# Side-chain replacements in a minibinder against a Bacillaceae antibiotic biosynthesis monooxygenase

The target is an antibiotic biosynthesis monooxygenase from Bacillaceae.

Target sequence: MKLYITSGTQSFLTKMMEEHQNKELILMQNEDQFILIHQSEEDTFFKEPRKYEVITGFGKFPKKGFAAFHYIPVTDEGRPLFEYHFKNQAVLMQKEPNLTAIRVLRPLASDTYLILTVWEHETSYKNWKPAKSFEEAYSKTNTGKGNQKLPKVFPRPSFITRYTIVNNDKA

Starting binder sequence: NEEEEEEEPILVVLAMQIFRVLPPEARKKVFKALEEKNLDKLISLLEYYFEKRLGSSSKPVKILRKMKRKRRRRKQ

Modelled complex:
């Protein structure tokens, strides 16, 4: 299973959805942009997508909902345990009553993992997942410039983007 | 518990940093300890290997020993 993301204007992305009604496409928006998500076992028709492999995932994208995209850059040295940990966390999170979907996403062309969570409402997300990050944990373990014998595992800070799902008729 | 919610991310990061230098049997024990949420076992494993690689005065070892003492006091 792959997951592909592209951005564009609402009219452009809506037209793409109308032209590809046989595909699983999810339109989302925030204050800054619209994005279109394509889930498929096959390659995408998107021209310049961000591409991910679904390492694990639970639930279906709802007709309406709130999505949090947690981007975490990880070095090659950090990948094995990072993936193991988040696969286990996703299984535990499957039991969350207000969580409608989760996807743990491996980048195909970058170093930045994506943890995608979808909630019934924005308040469900705000009440459950404050902005905790391995960044805070990493700063506590980081010996500054003196930790010379260990590989770097987080090359840059993580960040979160937030979206609302725009009426997913296939939900 | 709330202390373990703060401790576990730190332990995962430390484990990520040393994972590639662990022998295969230690890697399996790290995975098992994380899966079972056996943080005491994970702390002991990480303390041993960090001390061996960086020495007893390194920041990772100091963090792990402080965490071990704090957890022991909570169980009393």
């Amino acid at each position: 299973m792959k997951l592909y993301i592209t951005s564009g204007t609402q009219s452009f992305l809506t037209k793409m959805m109308e032209e590809h009604q046989n595909k699983e496409l999810i339109l989302m928006q925030n204050e800054d942009q619209f994005i279109l998500i394509h889930q498929s076992e096959e390659d995408t028709f998107f021209k310049e997508p961000r591409k991910y492999e679904v390492i694990t995932g639970f639930g279906k994208f709802p007709k309406k909902g709130f999505a949090a995209f947690h981007y975490i850059p990880v070095t090659d040295e950090g990948r094995p345990l990072f993936e193991y940990h988040f696969k286990n966390q996703a299984v535990l999170m499957q039991k969350e009553p207000n969580l409608t979907a989760i996807r743990v996403l491996r980048p195909l062309a970058s170093d930045t993992y994506l943890i995608l969570t979808v909630w019934e409402h924005e308040t469900s997300y705000k009440n459950w997942k404050p902005a905790k990050s391995f960044e805070e944990a990493y700063s506590k373990t980081n010996t500054g410039k003196g930790n010379q014998k260990l590989p770097k595992v987080f090359p840059r800070p993580s960040f979160i983007t937030r979206y609302t799902i725009v009426n997913n008729d296939k939900a | 518990n709330e202390e373990e919610e703060e401790e576990e991310p730190i332990l995962v990061v430390l484990a990520m940093q040393i994972f590639r230098v662990l022998p295969p049997e230690a890697r399996k024990k790290v995975f098992k300890a994380l899966e079972e949420k056996n943080l005491d076992k994970l702390i002991s494993l990480l303390e041993y290997y960090f001390e061996k690689r960086l020495g007893s005065s390194s920041k990772p070892v100091k963090i792990l020993r402080k965490m071990k003492r704090k957890r022991r006091r909570r169980k009393q």

All structures and effects on binding described here are computational predictions, and none has been measured experimentally.

## 1. p.Val13Leu, p.Gln17Met and p.Phe19Trp

In the binder's first helix, Val13 rests against target Phe134, Ala137, Tyr138 and Phe154, Gln17 grazes the surface around target Tyr138, and Phe19 meets target Pro80. The variant is expected to be a stronger binder, and all three replacements are carried forward.

In a shifted pose, Leu13 exchanges target Phe154 for Thr141, while Met17 lies against target Tyr138, Thr141, Asn142 and Leu150. Trp19 contacts target Leu81 and hydrogen-bonds to the backbone of target Glu77. Fuller nonpolar packing probably helps, although no single replacement can be credited.

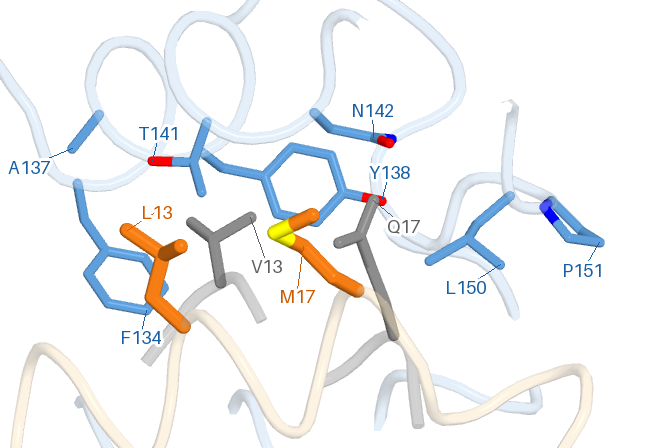
Binder p.Val13Leu and p.Gln17Met, with old side chains gray, new ones orange, and target residues including Phe134, Tyr138 and Leu150 blue. Each close-up shows one of several predicted models, with close polar atoms joined by dashes; the text counts only contacts that most of the models share.

## 2. p.Glu5Ser, p.Glu8Ile and p.Lys59Arg

Binder Glu5 brushes target Leu92, Glu8 hydrogen-bonds to target Tyr84, and Lys59, in the fourth helix, skims target Lys140 and Thr141. Against the best design so far, the combination is predicted to be severely damaging.

Arg59 hydrogen-bonds to target Thr143 and the Lys140 backbone, but Ser5 and Ile8 make no lasting contact. The new bonds apparently fail to offset losses along the first helix.

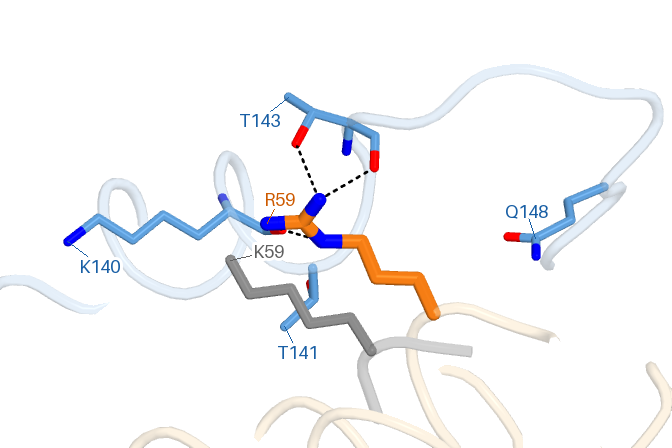
Binder p.Lys59Arg beside target Lys140, Thr141 and Thr143.

## 3. p.Glu5Asn, p.Arg20Val and p.Lys37Met

Binder Arg20 forms a salt bridge with target Glu77 and bonds to the target's Lys152 backbone. Lys37, in a binder loop, hydrogen-bonds to target Tyr84, while Glu5 is peripheral. Replacing all three is expected to reduce affinity sharply.

The binder docks differently, with Val20 against target Gln89, Met93 and Trp128, and Asn5 and Met37 disengaged. The lost polar links may have helped to set its orientation.

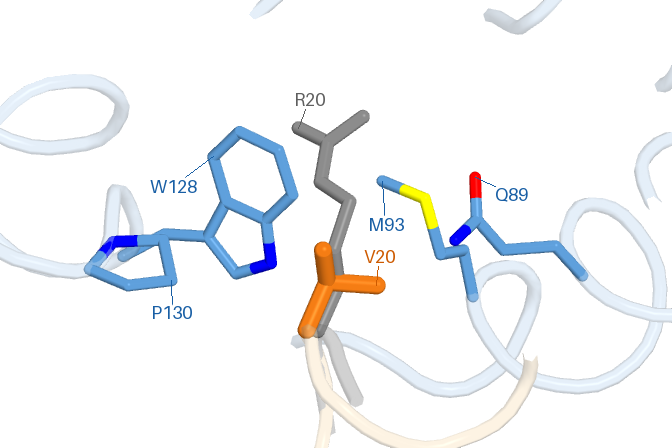
Binder p.Arg20Val near target Gln89, Met93 and Trp128, with the old binder superposed on the new pose.

## 4. p.Pro9Ala, p.Leu13Val and p.Leu54Ile

Binder Pro9 lightly touches target His85 and Phe134, Leu13 sits by target Ala137 and Tyr138, and Leu54, in the third helix, meets target Gln148 and Leu150. This variant is expected to be a weaker binder.

Ala9 stays marginal, Val13 keeps the leucine's partners and adds target Phe154, and Ile54 retains only target Leu150. Binder Glu8 and Val12 both lose target Tyr84, which may contribute.

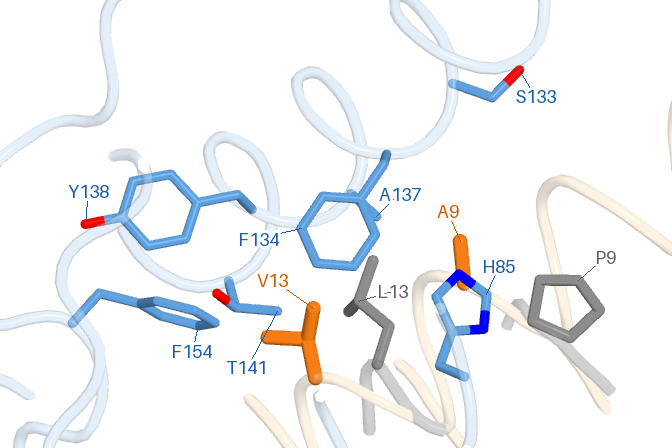
Binder p.Leu13Val and p.Pro9Ala with target His85, Phe134, Ala137 and Tyr138.

## 5. p.Glu4Asp and p.Lys70Arg

Neither Glu4, in the binder's first helix, nor Lys70, in its fourth, has a stable partner on the target. The pair of replacements is expected to enhance affinity and joins the best design so far.

Asp4 and Arg70 preserve the charges and likewise stay off the target, so the contacts offer no explanation.

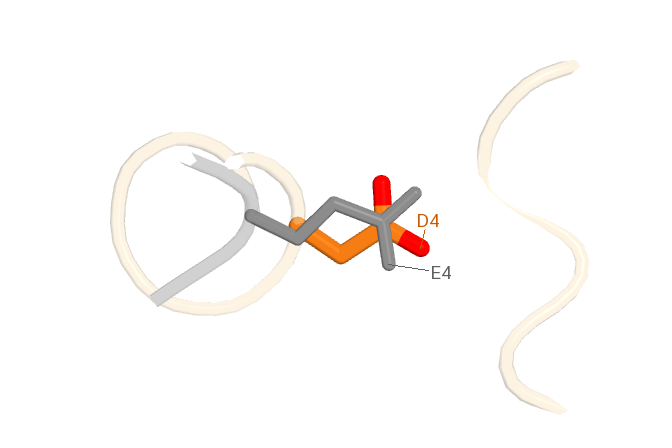
Binder p.Glu4Asp, with no target residue near enough to draw.

## 6. p.Leu13His and p.Met17Lys

Binder Leu13 and Met17 together cover target Tyr138, Thr141 and their neighbors. A much weaker binder is expected from these replacements.

His13 hydrogen-bonds to the target's Phe134 backbone but loses Thr141, and Lys17 gives up target Asn142 and Leu150. Polar or charged groups are probably costly to remove from water on this largely nonpolar patch.

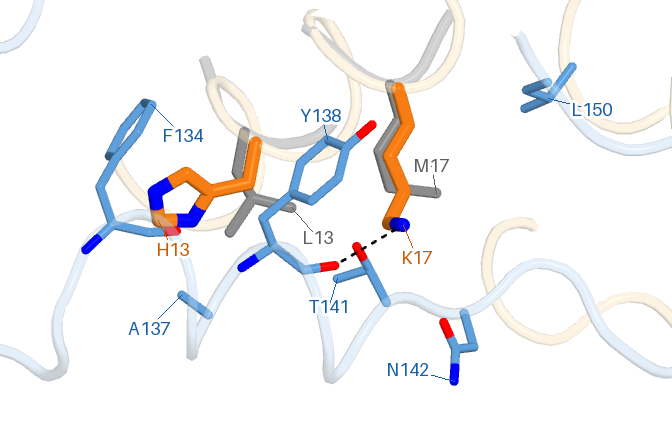
Binder p.Met17Lys and p.Leu13His with target Phe134, Tyr138, Thr141 and Leu150.

## 7. p.Glu5Asp and p.Leu54Gly

Binder Glu5 only grazes target Leu92, whereas Leu54 leans on the target loop at Gln148 and Leu150. The change is predicted to be highly damaging.

No reliable binding arrangement emerges. Glycine removes the side chain that reached the loop and tends to destabilize helices, a plausible cause, though Asp5 may share the blame.

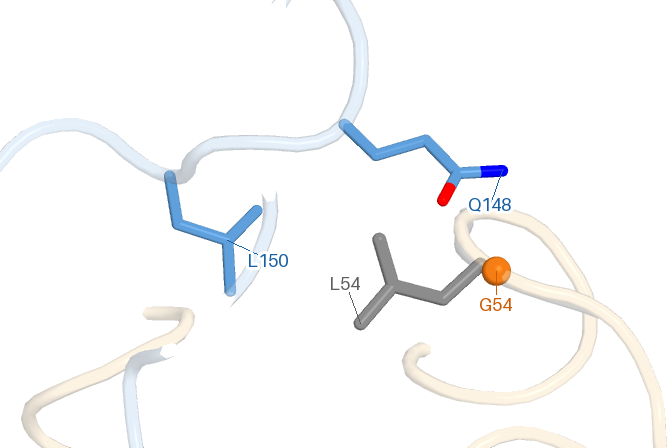
Binder p.Leu54Gly near target Gln148 and Leu150, with the variant superposed on the earlier pose.

## 8. p.Glu8His, p.Met16Leu and p.Lys37Met

Binder Met16 nestles among target Leu81, Phe82, Phe134, Tyr138, Val153 and Phe154, while binder Glu8 and Lys37 hydrogen-bond to target Tyr84. These replacements are expected to reduce affinity greatly.

His8 keeps its bond, Met37 loses its own, and Leu16 no longer reaches target Phe82 or Phe154. Branched leucine may fit this hydrophobic cluster less well than the longer, flexible methionine.

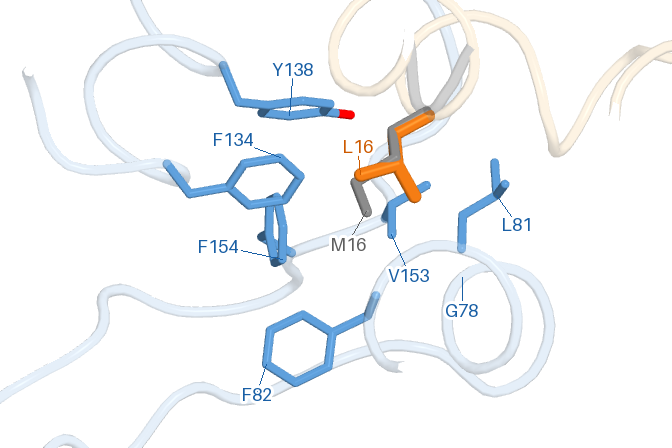
Binder p.Met16Leu among target Leu81, Phe82, Phe134 and Phe154.

## 9. p.Val21Tyr

Val21, in the binder's first helix, contacts target Pro151. This single replacement is predicted to be damaging.

Tyr21 additionally reaches target Leu150, but contacts shift elsewhere: binder Met16 loses target Tyr138, and Trp19 loses its bond to target Glu77. Accommodating the ring may cost more than it returns in this background.

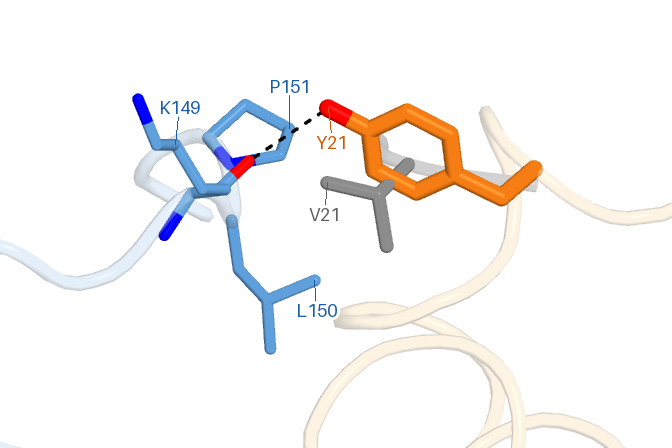
Binder p.Val21Tyr beside target Lys149, Leu150 and Pro151.

## 10. p.Met17Tyr

Binder Met17 spans target Tyr138, Thr141, Asn142 and Leu150. With tyrosine here, the design is expected to be a far weaker binder.

Tyr17 keeps target Thr141 but turns toward Val153 and Phe154, and binder Met16 loses target Phe134 and Tyr138. The rigid ring probably disturbs its neighbor's packing.

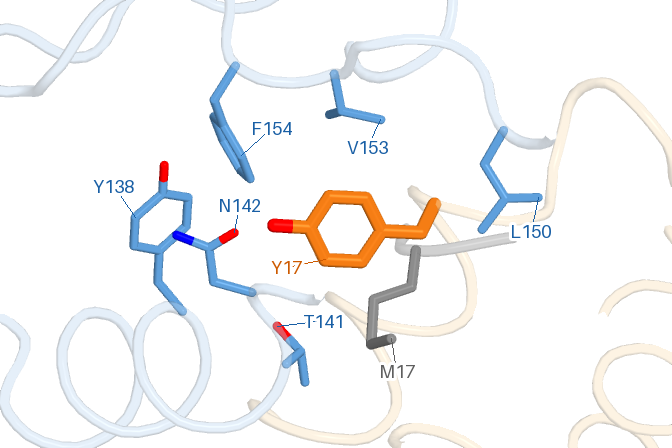
Binder p.Met17Tyr with target Tyr138, Thr141, Val153 and Phe154.

## 11. p.Pro9Ala

Binder Pro9, in glancing contact with target His85 and Phe134, is now replaced alone. The effect is predicted to be strongly damaging.

Ala9 only brushes target His85, and binder Glu8 and Arg20 lose their hydrogen bonds to target Tyr84 and Lys152, respectively. Proline's constrained backbone may help to position the first helix.

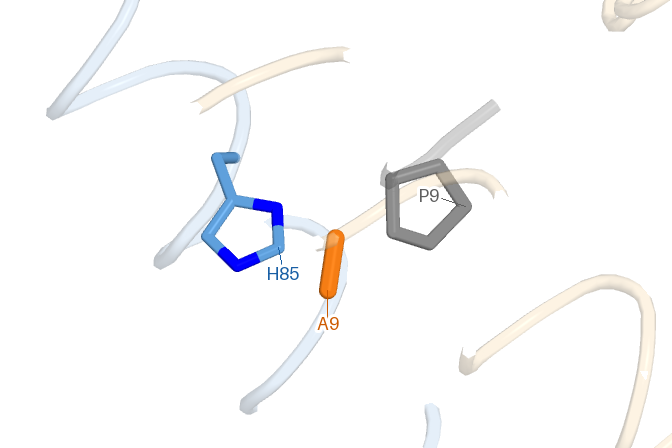
Binder p.Pro9Ala next to target His85.

## 12. p.Glu5Ala and p.Glu35Asp

Binder Glu5 skims target Leu92, and Glu35, in the second helix, skims target Tyr84. Shortening both is expected to reduce affinity substantially.

Ala5 has no persistent partner, and Asp35 remains marginal. Binder Leu13, Met16 and Met17 each lose some packing, but the contacts at the replaced positions do not explain so large an effect.

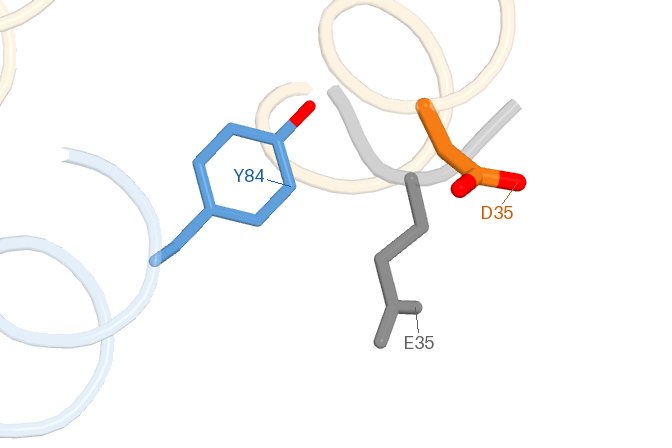
Binder p.Glu35Asp next to target Tyr84.

## 13. p.Val12Ile and p.Val21Tyr

Binder Val12 lies against target Tyr84, His85 and Phe134, and Val21 against target Pro151. The combination is predicted to be advantageous, and both replacements are kept.

Ile12 adds target Leu81, and Tyr21 again adds target Leu150. Since only Ile12 distinguishes this design from variant 9, it accounts for the reversal, probably because its extra carbon fills nonpolar space.

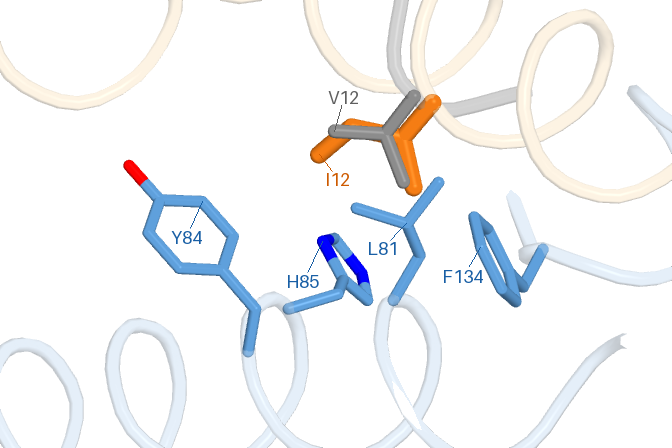
Binder p.Val12Ile among target Leu81, Tyr84, His85 and Phe134.

## 14. p.Pro9Met, p.Ile12Ser and p.Trp19Phe

Binder Pro9 and Ile12 both meet target His85, and Trp19 covers target Glu77, Pro80 and Leu81. The variant is expected to be a much weaker binder than the best design so far.

It cannot be placed on the target with confidence. Serine's lack of nonpolar bulk and the loss of proline, already unfavorable in variant 11, are both plausible causes.

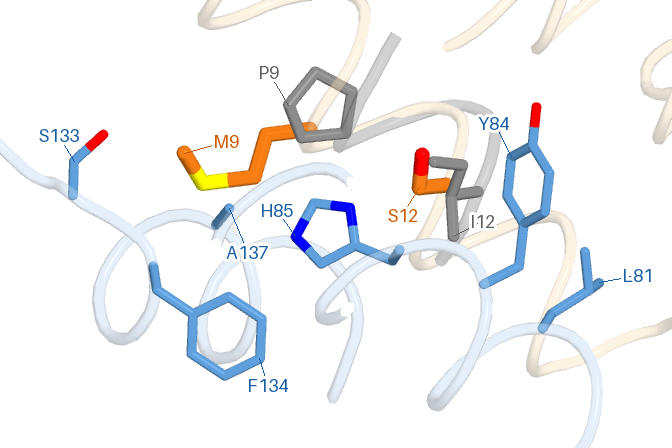
Binder p.Pro9Met and p.Ile12Ser with target Leu81, Tyr84, His85 and Phe134.

## 15. p.Trp19Ile and p.Lys59His

Binder Trp19 lies over target Glu77, Pro80 and Leu81, while Lys59 touches target Thr143 and bonds to the target's Lys140 backbone. Together, the replacements are predicted to be very damaging.

Ile19 loses target Pro80, and His59 bonds to the target's Thr141 backbone instead. Isoleucine may cover too little of this surface, although its effect is not isolated.

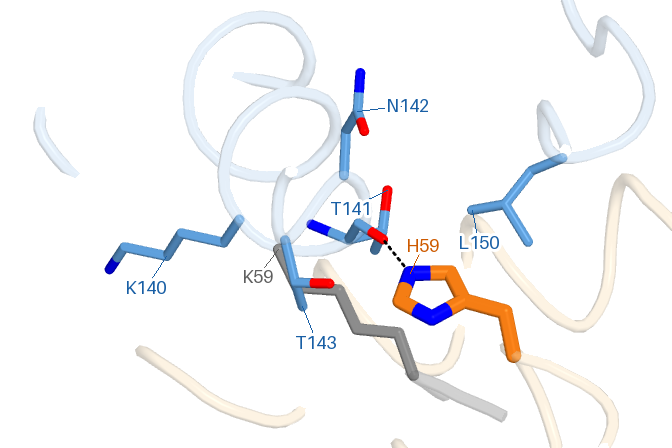
Binder p.Lys59His beside target Lys140, Thr141 and Thr143.

## 16. p.Ile12Tyr and p.Trp19His

Binder Ile12 and Trp19 share target Leu81 among their partners. Exchanging them is expected to reduce affinity steeply.

The modelled complex is too uncertain to assign contacts. Tyrosine may crowd position 12, while histidine offers less nonpolar surface than tryptophan.

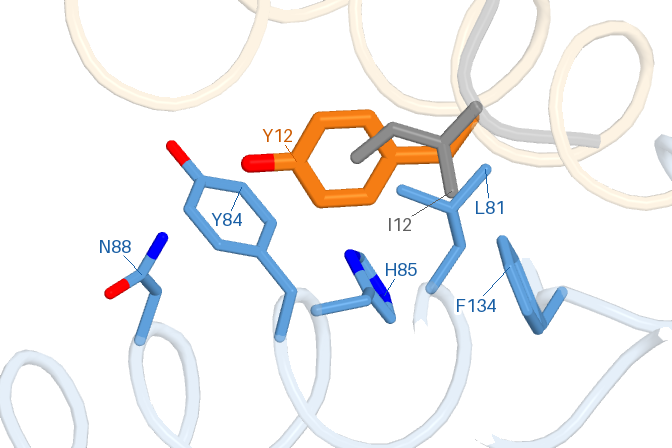
Binder p.Ile12Tyr near target Leu81, Tyr84, His85 and Phe134, with the variant overlaid on the earlier pose.

## 17. p.Leu14Thr, p.Tyr21Phe and p.Val30Tyr

Binder Leu14 touches target Thr141, Tyr21 touches target Leu150 and Pro151, and Val30, in the second helix, touches target Leu81. A far weaker binder is expected.

No dependable pose is found, leaving the cause open. Threonine may weaken the first helix, or Tyr30 may be too bulky.

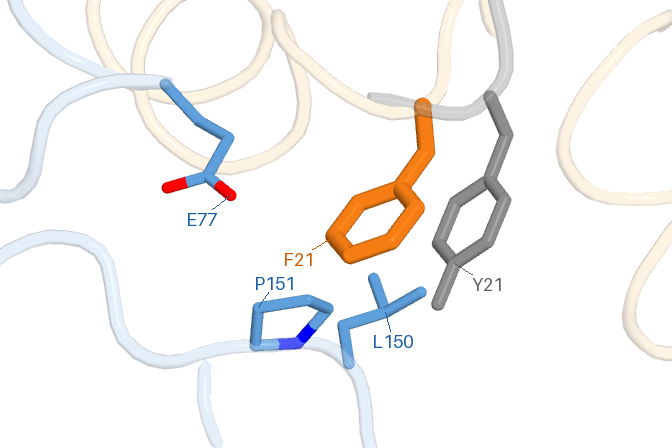
Binder p.Tyr21Phe near target Glu77, Leu150 and Pro151, with the variant overlaid on the earlier pose.

## 18. p.Ala15Gly

Ala15, in the binder's first helix, makes only slight contact with target Leu81. Removing its methyl group is expected to enhance affinity, and the replacement is retained.

Gly15 is equally marginal, while binder Pro9 now settles against target Phe134. The helix may seat a little differently, but the contacts give no firm explanation.

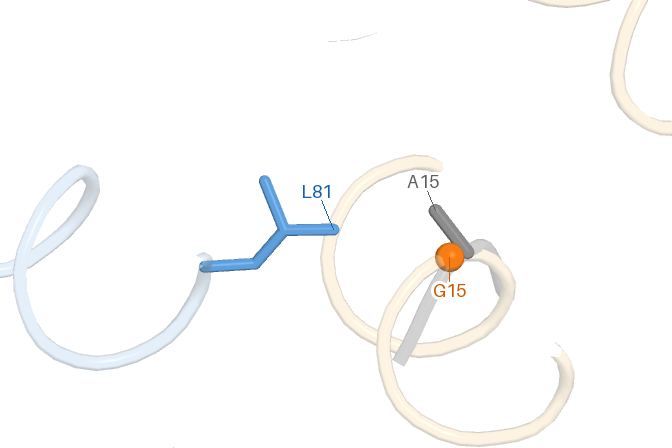
Binder p.Ala15Gly next to target Leu81.

## The resulting design and the target's preferences

Variant 18 is the best overall and is expected to be a far stronger binder than the starting design. It carries p.Glu4Asp, p.Val12Ile, p.Val13Leu, p.Ala15Gly, p.Gln17Met, p.Phe19Trp, p.Val21Tyr and p.Lys70Arg.

Final binder sequence: NEEDEEEEPILILLGMMIWRYLPPEARKKVFKALEEKNLDKLISLLEYYFEKRLGSSSKPVKILRKMKRRRRRRKQ

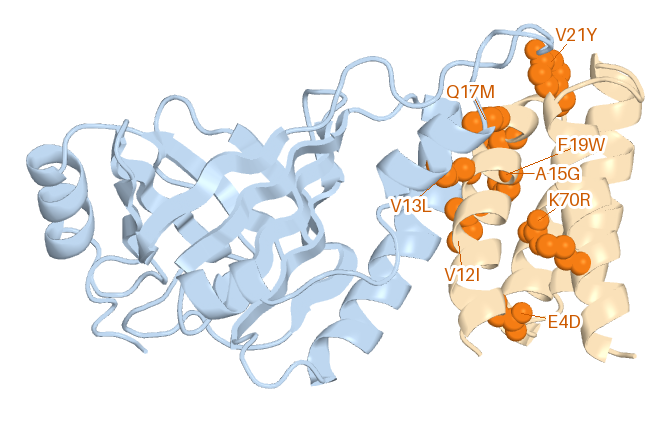
The whole final complex, with the target pale blue, the binder pale orange, and side chains that differ from the start as orange spheres.

The predictions favor a first helix with a closely fitted hydrophobic face. Binder Ile12 suits target Leu81, Tyr84 and His85, and Leu13 suits target Phe134 and Tyr138. Flexible methionines at binder positions 16 and 17 reach the target's Phe82 and Phe154 cluster and its Tyr138 and Thr141 patch, respectively. Beside this core, the favored designs keep Pro9, a minimal residue at position 15, and the broad Trp19 and positive Arg20 next to target Glu77. Nonpolar binder residues Val30, Phe31 and Leu34 add support around target Leu81 and Tyr84, as Phe50 and Leu54 do at target Leu150.

The predictions disfavor alanine at binder position 9, tyrosine at 17, and tyrosine at 21 without Ile12. Less certainly, because these replacements occur only in combinations, they argue against polar side chains at 12, 13 and 17, leucine at 16, smaller residues at 19, and loss of Arg20 or Leu54.